# Editing a nanobody against a mycobacterial DUF1876 protein

A tyrosine near the end of a beta strand marks this site on a DUF1876 domain-containing protein from Mycolicibacterium. Beside it lie a sheet of charged and hydrophobic residues and a charged helix. All structures and binding outcomes here were computed, and none were measured.

Target: MDGDHGHRTRKDWVVTVSVDEYGGQTRAKARLRWRDQEAVGVGLASMAANARYSARVGDELAVARALSDLSRRMMAGAVQHIEAIDQPGI

Starting nanobody: QVQLQESGGGLVQAGGSLRLSCAASGNTDDLLVQGWYRQAPGKEREFVAAIIWSGDKFYADSVKGRFTISRDNAKNTVYLQMNSLKPEDTAVYYCASWDPFYWGQGTQVTVSS

This is the structural model for those sequences.
């Protein structure tokens, strides 16, 4: 059957998260791109000498922190854009 | 396109303090993470400390409570205050930024017992 019932315009936003490790530090980068713009959030997790945490837990923590950081950066950018539209002096 | 330049290394007695500086120049608007790694002779380079754009700070367990990272955004400079230094802290300290990785040339820190 017709899967486009209602003929809405849909905008899909894609976040790409990459993860790497260097020098005992797990690092995640969450990137959102649209048109010619981008926003990036970063998340770090230490690979402590304590082996109780699996590598998976370190990755998940870094990824979660990167997504949280991306959200904060998007909010800050939206606020700055709103303020730039308002008249100077406010 | 980013250049990192460390300063502040030297020789210090155990228990002493040093402050490292890392000045960034070039296309610095892209820097997401700034921080420090260190490499002792015969060992792999290891993470020491990092600061991200929000001001959140991260430390290796071995330096927590003794080292403090900070940043002056107006000067594009990151600092590492190293207190209560131990002989085990002896290493070449590298300023780094990520992503992509840019590295300084390194500054020697030597802690005598």
């Amino acid at each position: 059957m017709d899967g486009d019932h209602g003929h809405r315009t849909r905008k899909d936003w894609v976040v790409t998260v990459s993860v790497d490790e260097y020098g005992g530090q797990t690092r995640a980068k969450a990137r959102l791109r649209w048109r010619d713009q981008e926003a990036v959030g970063v998340g770090l997790a230490s690979m402590a000498a304590n082996a109780r945490y699996s590598a998976r837990v370190g990755d998940e923590l870094a990824v979660a922190r990167a997504l949280s950081d991306l959200s904060r950066r998007m909010m800050a950018g939206a606020v700055q854009h709103i303020e730039a539209i308002d008249q100077p002096g406010i | 396109q980013v250049q990192l330049q460390e300063s502040g290394g030297g020789l210090v007695q155990a228990g002493g303090s040093l402050r490292l500086s890392c000045a960034a120049s070039g296309n610095t608007d892209d820097l997401l993470v700034q921080g420090w790694y260190r490499q002792a002779p015969g060992k792999e380079r290891e993470f020491v400390a990092a600061i991200i754009w929000s001001g959140d700070k991260f430390y290796a367990d071995s330096v927590k409570g003794r080292f403090t990272i900070s940043r002056d955004n107006a000067k594009n400079t990151v600092y590492l205050q190293m207190n209560s230094l131990k002989p085990e802290d002896t290493a070449v300290y590298y300023c780094a930024s990520w992503d992509p990785f840019y590295w300084g040339q390194g500054t020697q820190v030597t802690v005598s017992s």

Numbering is sequential along each chain, with no antibody scheme. Initially, the binder's Y37, R45, F101 and W103 surrounded that tyrosine, target Y22, while CDR2 reached the helix. Each variant was built on the parent, the best design at that point.

## 1. L32F and S54P

Together, these edits were a large setback for predicted binding. In CDR1, L32 had rested on target V40 and V42; in CDR2, S54 had grazed target D69 and R72. The variant had no reliable pose, and the pairing obscured each edit's share.

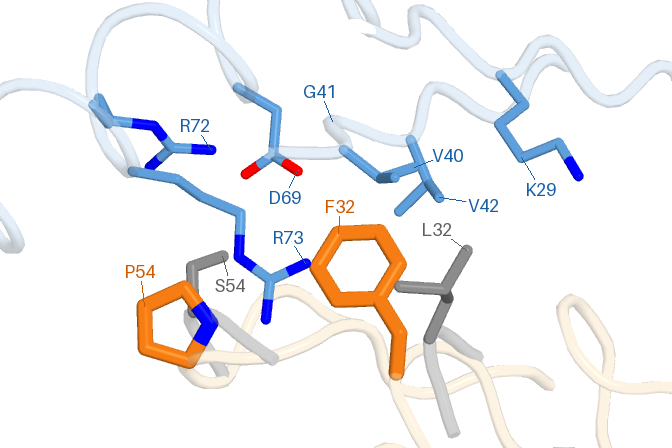
L32F and S54P laid onto the parent's pose near target V40, V42, D69 and R72, with old side chains gray, new ones orange and target residues blue. Dashes in these pictures mark polar contacts in a single prediction; the text follows the consensus of the predictions, so the two can differ.

## 2. L32A and Y59M

This pair was predicted to be strongly unfavorable. Alanine shortened the side chain facing the target's valines, while methionine replaced a CDR2 tyrosine whose backbone hydrogen-bonded to target S46. No dependable pose emerged, and either edit could have been responsible.

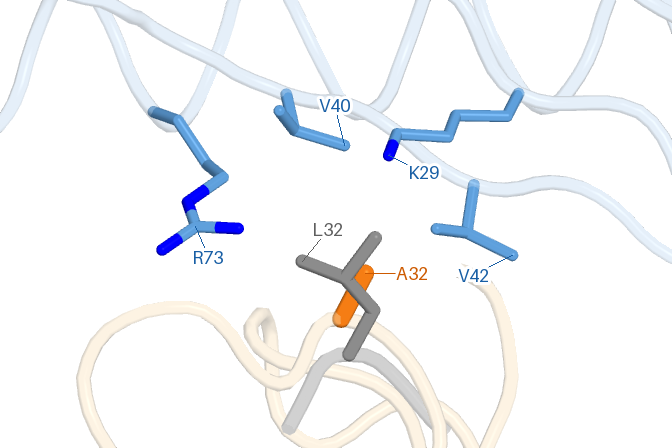
L32A beside target V40 and V42.

## 3. S54T

With S54T, predicted binding dropped sharply. The serine's contact with target D69 and R72 had been faint, yet threonine left the pose uncertain. Its branching may have strained the loop, though the contacts offered no explanation.

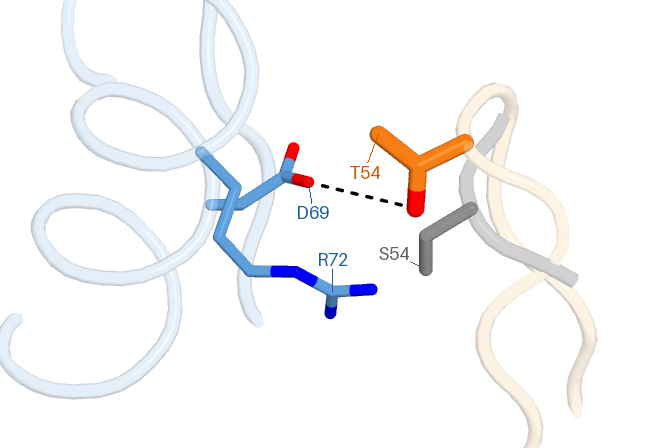
S54T near target D69 and R72.

## 4. L32F

For L32F alone, modelled binding strength shrank, and the binder could not be placed with confidence. Leucine had fitted against target V40 and V42, where a rigid aromatic ring may be too bulky.

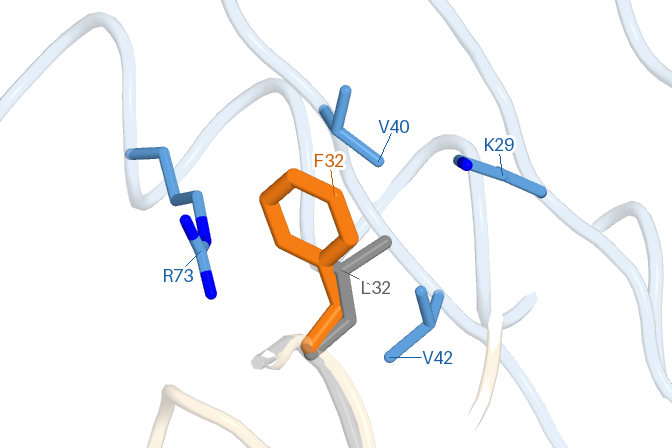
L32F beside target K29, V40 and V42.

## 5. A50V

The A50V edit greatly decreased predicted affinity. This CDR2 alanine had only brushed target L44, and valine gave no convincing pose. Perhaps there was little room for a larger side chain.

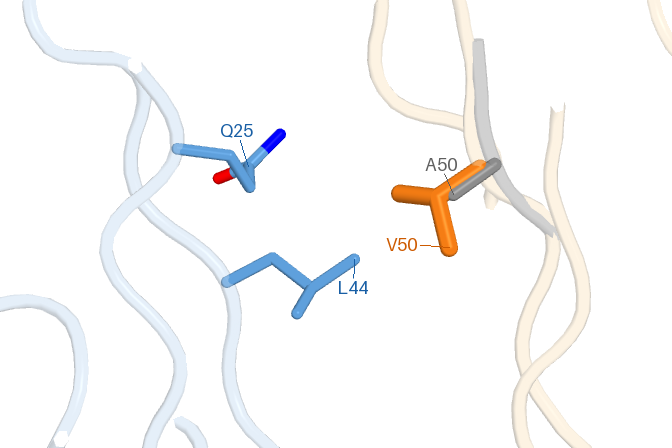
A50V laid onto the parent's pose near target Q25 and L44.

## 6. I52S

The I52S variant was expected to bind more loosely. Isoleucine in CDR2 had covered target V42 and L44, whereas serine hardly reached V42, probably being too short to replace that packing. Binder D56 also came near the like-charged target D69.

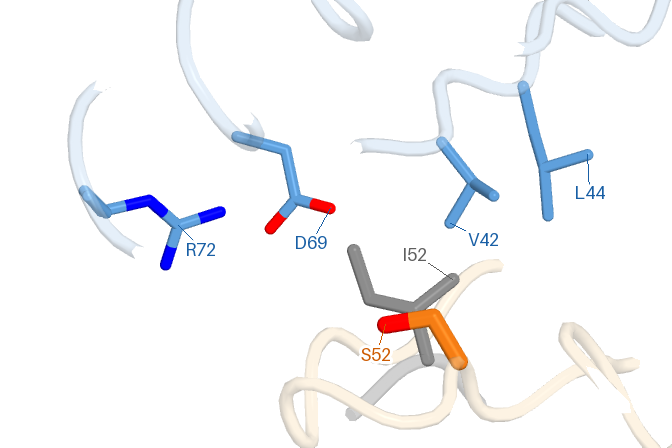
I52S facing target V42 and L44.

## 7. F101L

Introduced into CDR3, F101L was roughly neutral for predicted binding. Phenylalanine had leaned on target Y22 and R27; leucine only skimmed R27. The ring's contacts seemed dispensable here, and the parent stayed.

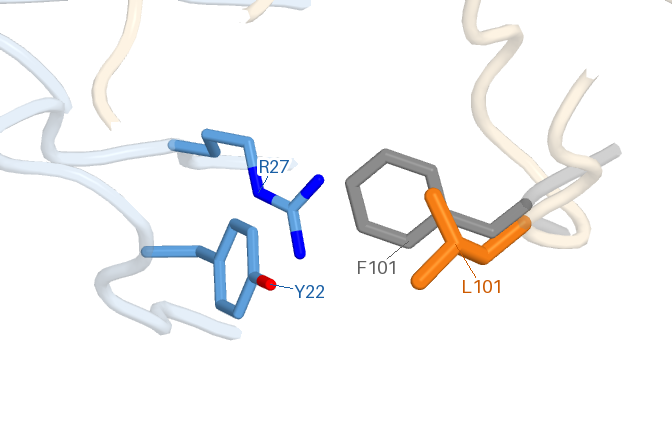
F101L near target Y22 and R27.

## 8. F58N

In CDR2, F58N was favorable in the model. Phenylalanine had simply lain against target L44. Asparagine kept that contact and hydrogen-bonded to target Q25 and S46, suggesting that an amide, which both donates and accepts hydrogen bonds, suited this polar border.

Elsewhere, binder Y37 gained a hydrogen bond to target R27, F47 met target S46 and W98 met target D20, while V33 left target V42. This variant became the parent.

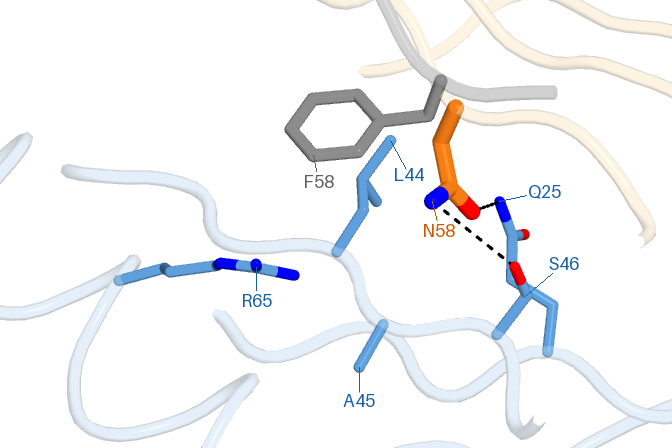
F58N among target Q25, L44 and S46.

## 9. S54Q

With S54Q, computed binding went down. Serine had just skirted target R72, and glutamine hydrogen-bonded to both D69 and R72. However, binder L32 lost target K29, and the recent Y37 and W98 gains disappeared. The longer side chain may have reached the helix at the sheet's expense.

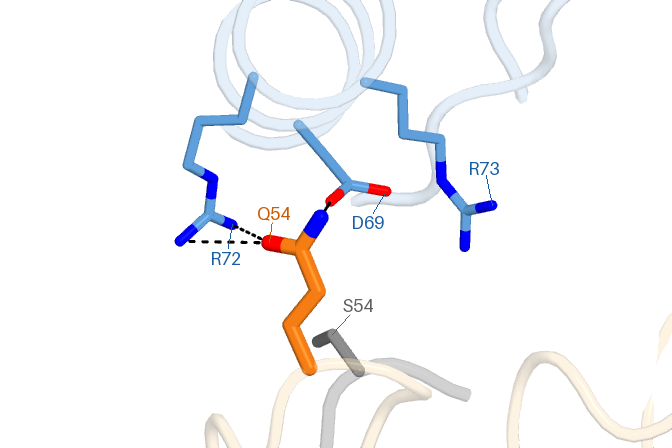
S54Q beside target D69 and R72.

## 10. A50P

For A50P, predicted binding strength fell steeply. Alanine had lightly touched target Q25 and L44; proline produced no trustworthy pose. Like valine, it adds bulk, and it also removes a backbone hydrogen-bond donor.

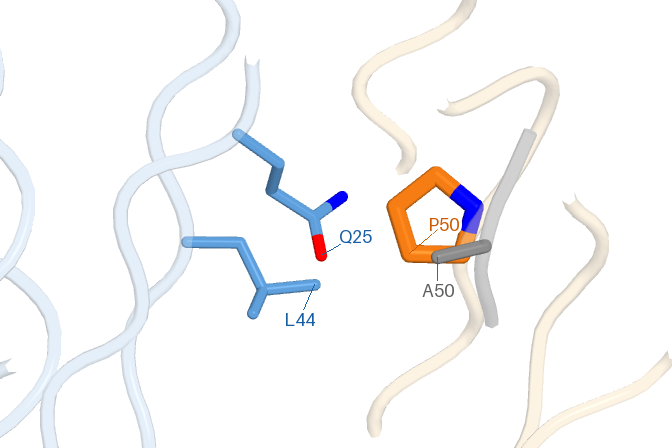
A50P near target Q25 and L44.

## 11. W98K

The W98K edit cut expected affinity severely, leaving the pose unresolved. This CDR3 tryptophan had hydrogen-bonded to target D20 and spread across D20, R27 and K29. Lysine probably suffered from lacking that broad ring and bringing positive charge toward two basic residues.

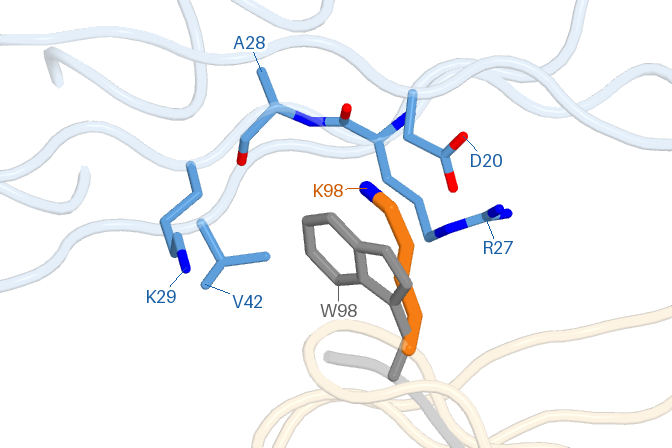
W98K laid onto the parent's pose near target D20, R27 and K29.

## 12. W53R and N58F

This variant was predicted to bind less tightly. In CDR2, W53 had contacted target V40 and R73 and hydrogen-bonded to D69; arginine found no stable partner. Restoring F58 kept target L44 but surrendered the bonds to Q25 and S46.

Binder Y37, Y59 and W98 also lost contacts with target R27, S46 and D20, respectively. Undoing F58N plausibly contributed, but the arginine's own effect was not isolated.

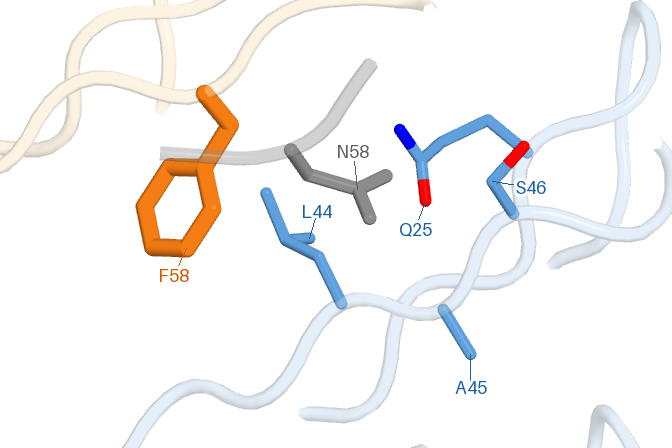
N58F among target Q25, L44 and S46.

## 13. W98K and F101V

These edits were a major setback for modelled binding. They removed the CDR3 rings spanning target D20, Y22, R27 and K29, and no credible pose remained. W98K alone had done similar damage, so valine's effect was unclear.

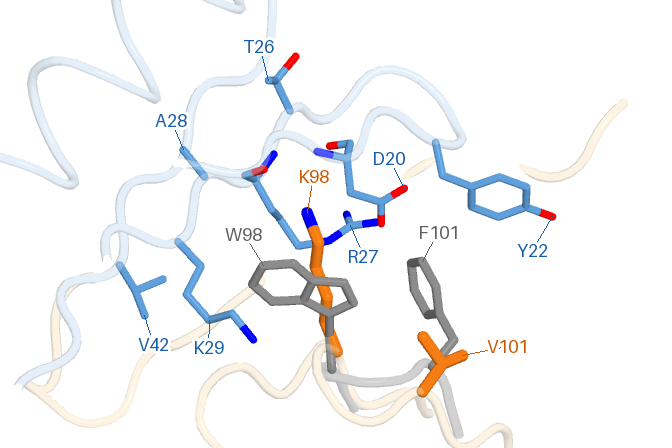
W98K and F101V laid onto the parent's pose near target D20, Y22, R27 and K29.

## 14. I52N and W53R

This combination was predicted to be strongly favorable. I52 had rested on target L44; asparagine instead lay against V42 and hydrogen-bonded to its backbone. Arginine traded the tryptophan's contacts with target V40, D69 and R73 for a hydrogen bond to the V40 backbone, despite sitting near the positive R73.

Binder S54 now hydrogen-bonded to target D69 and N58 reached target A45, although D56 approached the like-charged D69 and R45 left target Y22. Engaging the strand's backbone may explain the gain, but neither edit was tested alone. Both entered the new parent.

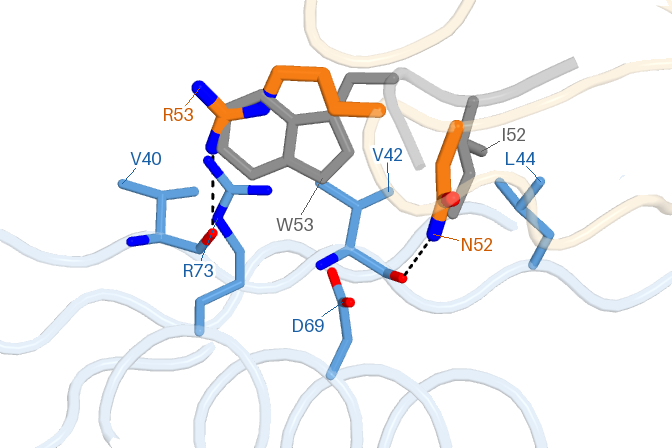
I52N and W53R beside target V40, V42, D69 and R73.

## 15. F101I

With F101I, predicted binding declined. Isoleucine held no lasting contact where phenylalanine had met target Y22 and R27, although binder Y37 gained a hydrogen bond to the Y22 backbone. Leucine had been tolerated in an earlier parent, so side-chain shape or the changed surroundings may have mattered.

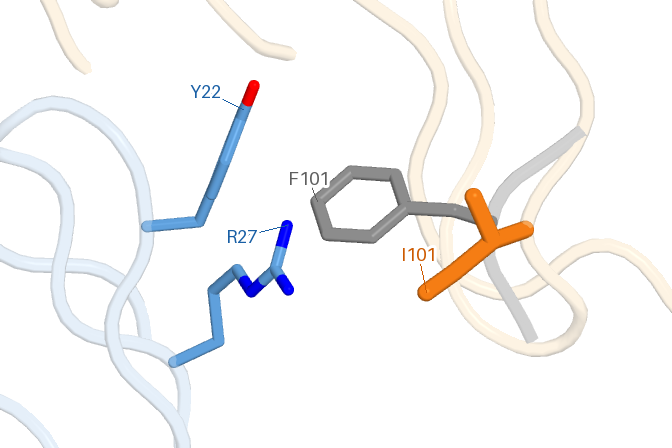
F101I near target Y22 and R27.

## 16. D56A

For D56A, expected binding strength plunged, and the pose became uncertain. This CDR2 aspartate had sat near target D69 while forming a salt bridge with R72. Alanine removed both repulsion and attraction, and the attraction apparently mattered more.

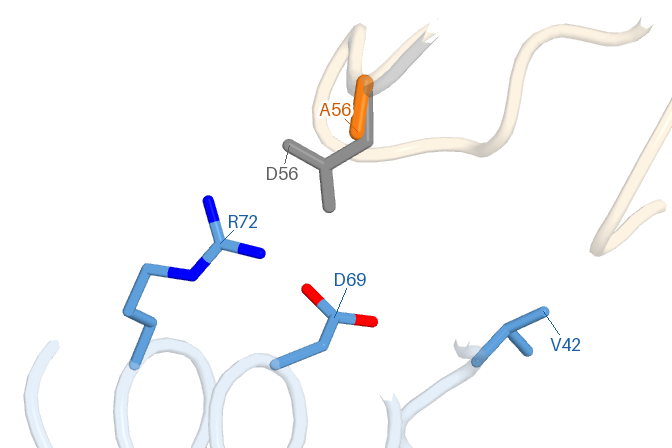
D56A laid onto the parent's pose near target D69 and R72.

## 17. N52P

The N52P edit greatly lowered computed affinity, with no well-defined pose. Proline cannot donate a hydrogen bond to the target V42 backbone as asparagine can, and it may also have distorted CDR2.

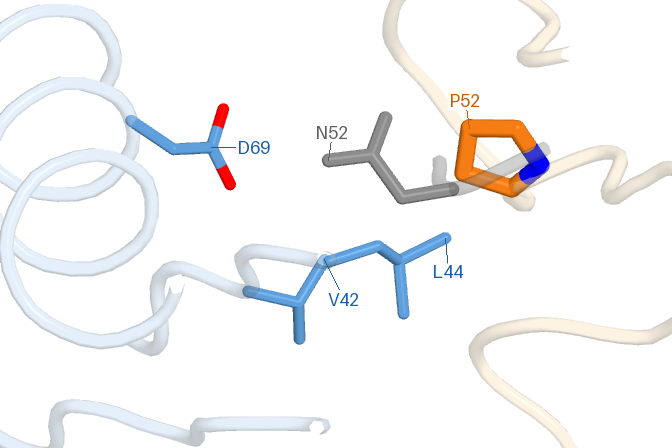
N52P near target V42 and L44.

## What this target wants

The best design overall was variant 14, carrying I52N, W53R and F58N. Its predicted binding was far better than the starting nanobody's, with moderate confidence in the interface.

Final nanobody: QVQLQESGGGLVQAGGSLRLSCAASGNTDDLLVQGWYRQAPGKEREFVAAINRSGDKNYADSVKGRFTISRDNAKNTVYLQMNSLKPEDTAVYYCASWDPFYWGQGTQVTVSS

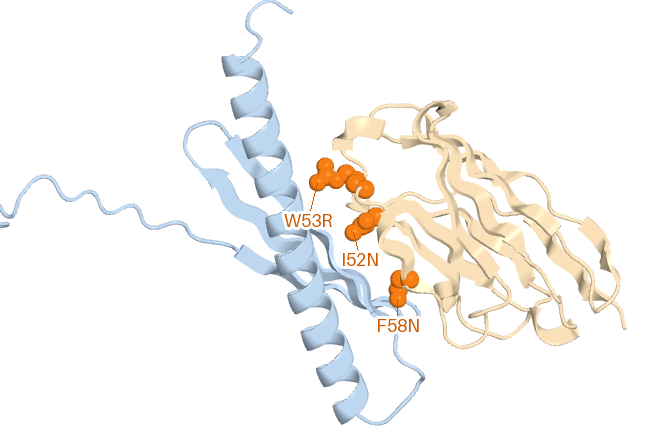
The final complex, with the target pale blue, the binder pale orange and changed side chains as orange spheres.

The predictions favor a polar CDR2: asparagine at binder position 58 for target Q25 and S46, N52 and R53 together for the backbone of target V42 and V40, and an acidic D56 for target R72. Around these, they favor leucine at 32 against the target's valines and tryptophan at 98 over target D20 and R27. Framework Y37 and W103 cradle target Y22, and F47 and Y59 make backbone hydrogen bonds to target G23 and S46, though none was tested alone. At 101, they favor phenylalanine over isoleucine, with leucine tolerated in the starting design.

They argue against enlarging binder A50 or S54, proline at 50 or 52, serine at 52, phenylalanine at 32, lysine at 98 and removing the charge at 56. Extra hydrogen bonds were not enough when contacts elsewhere were lost.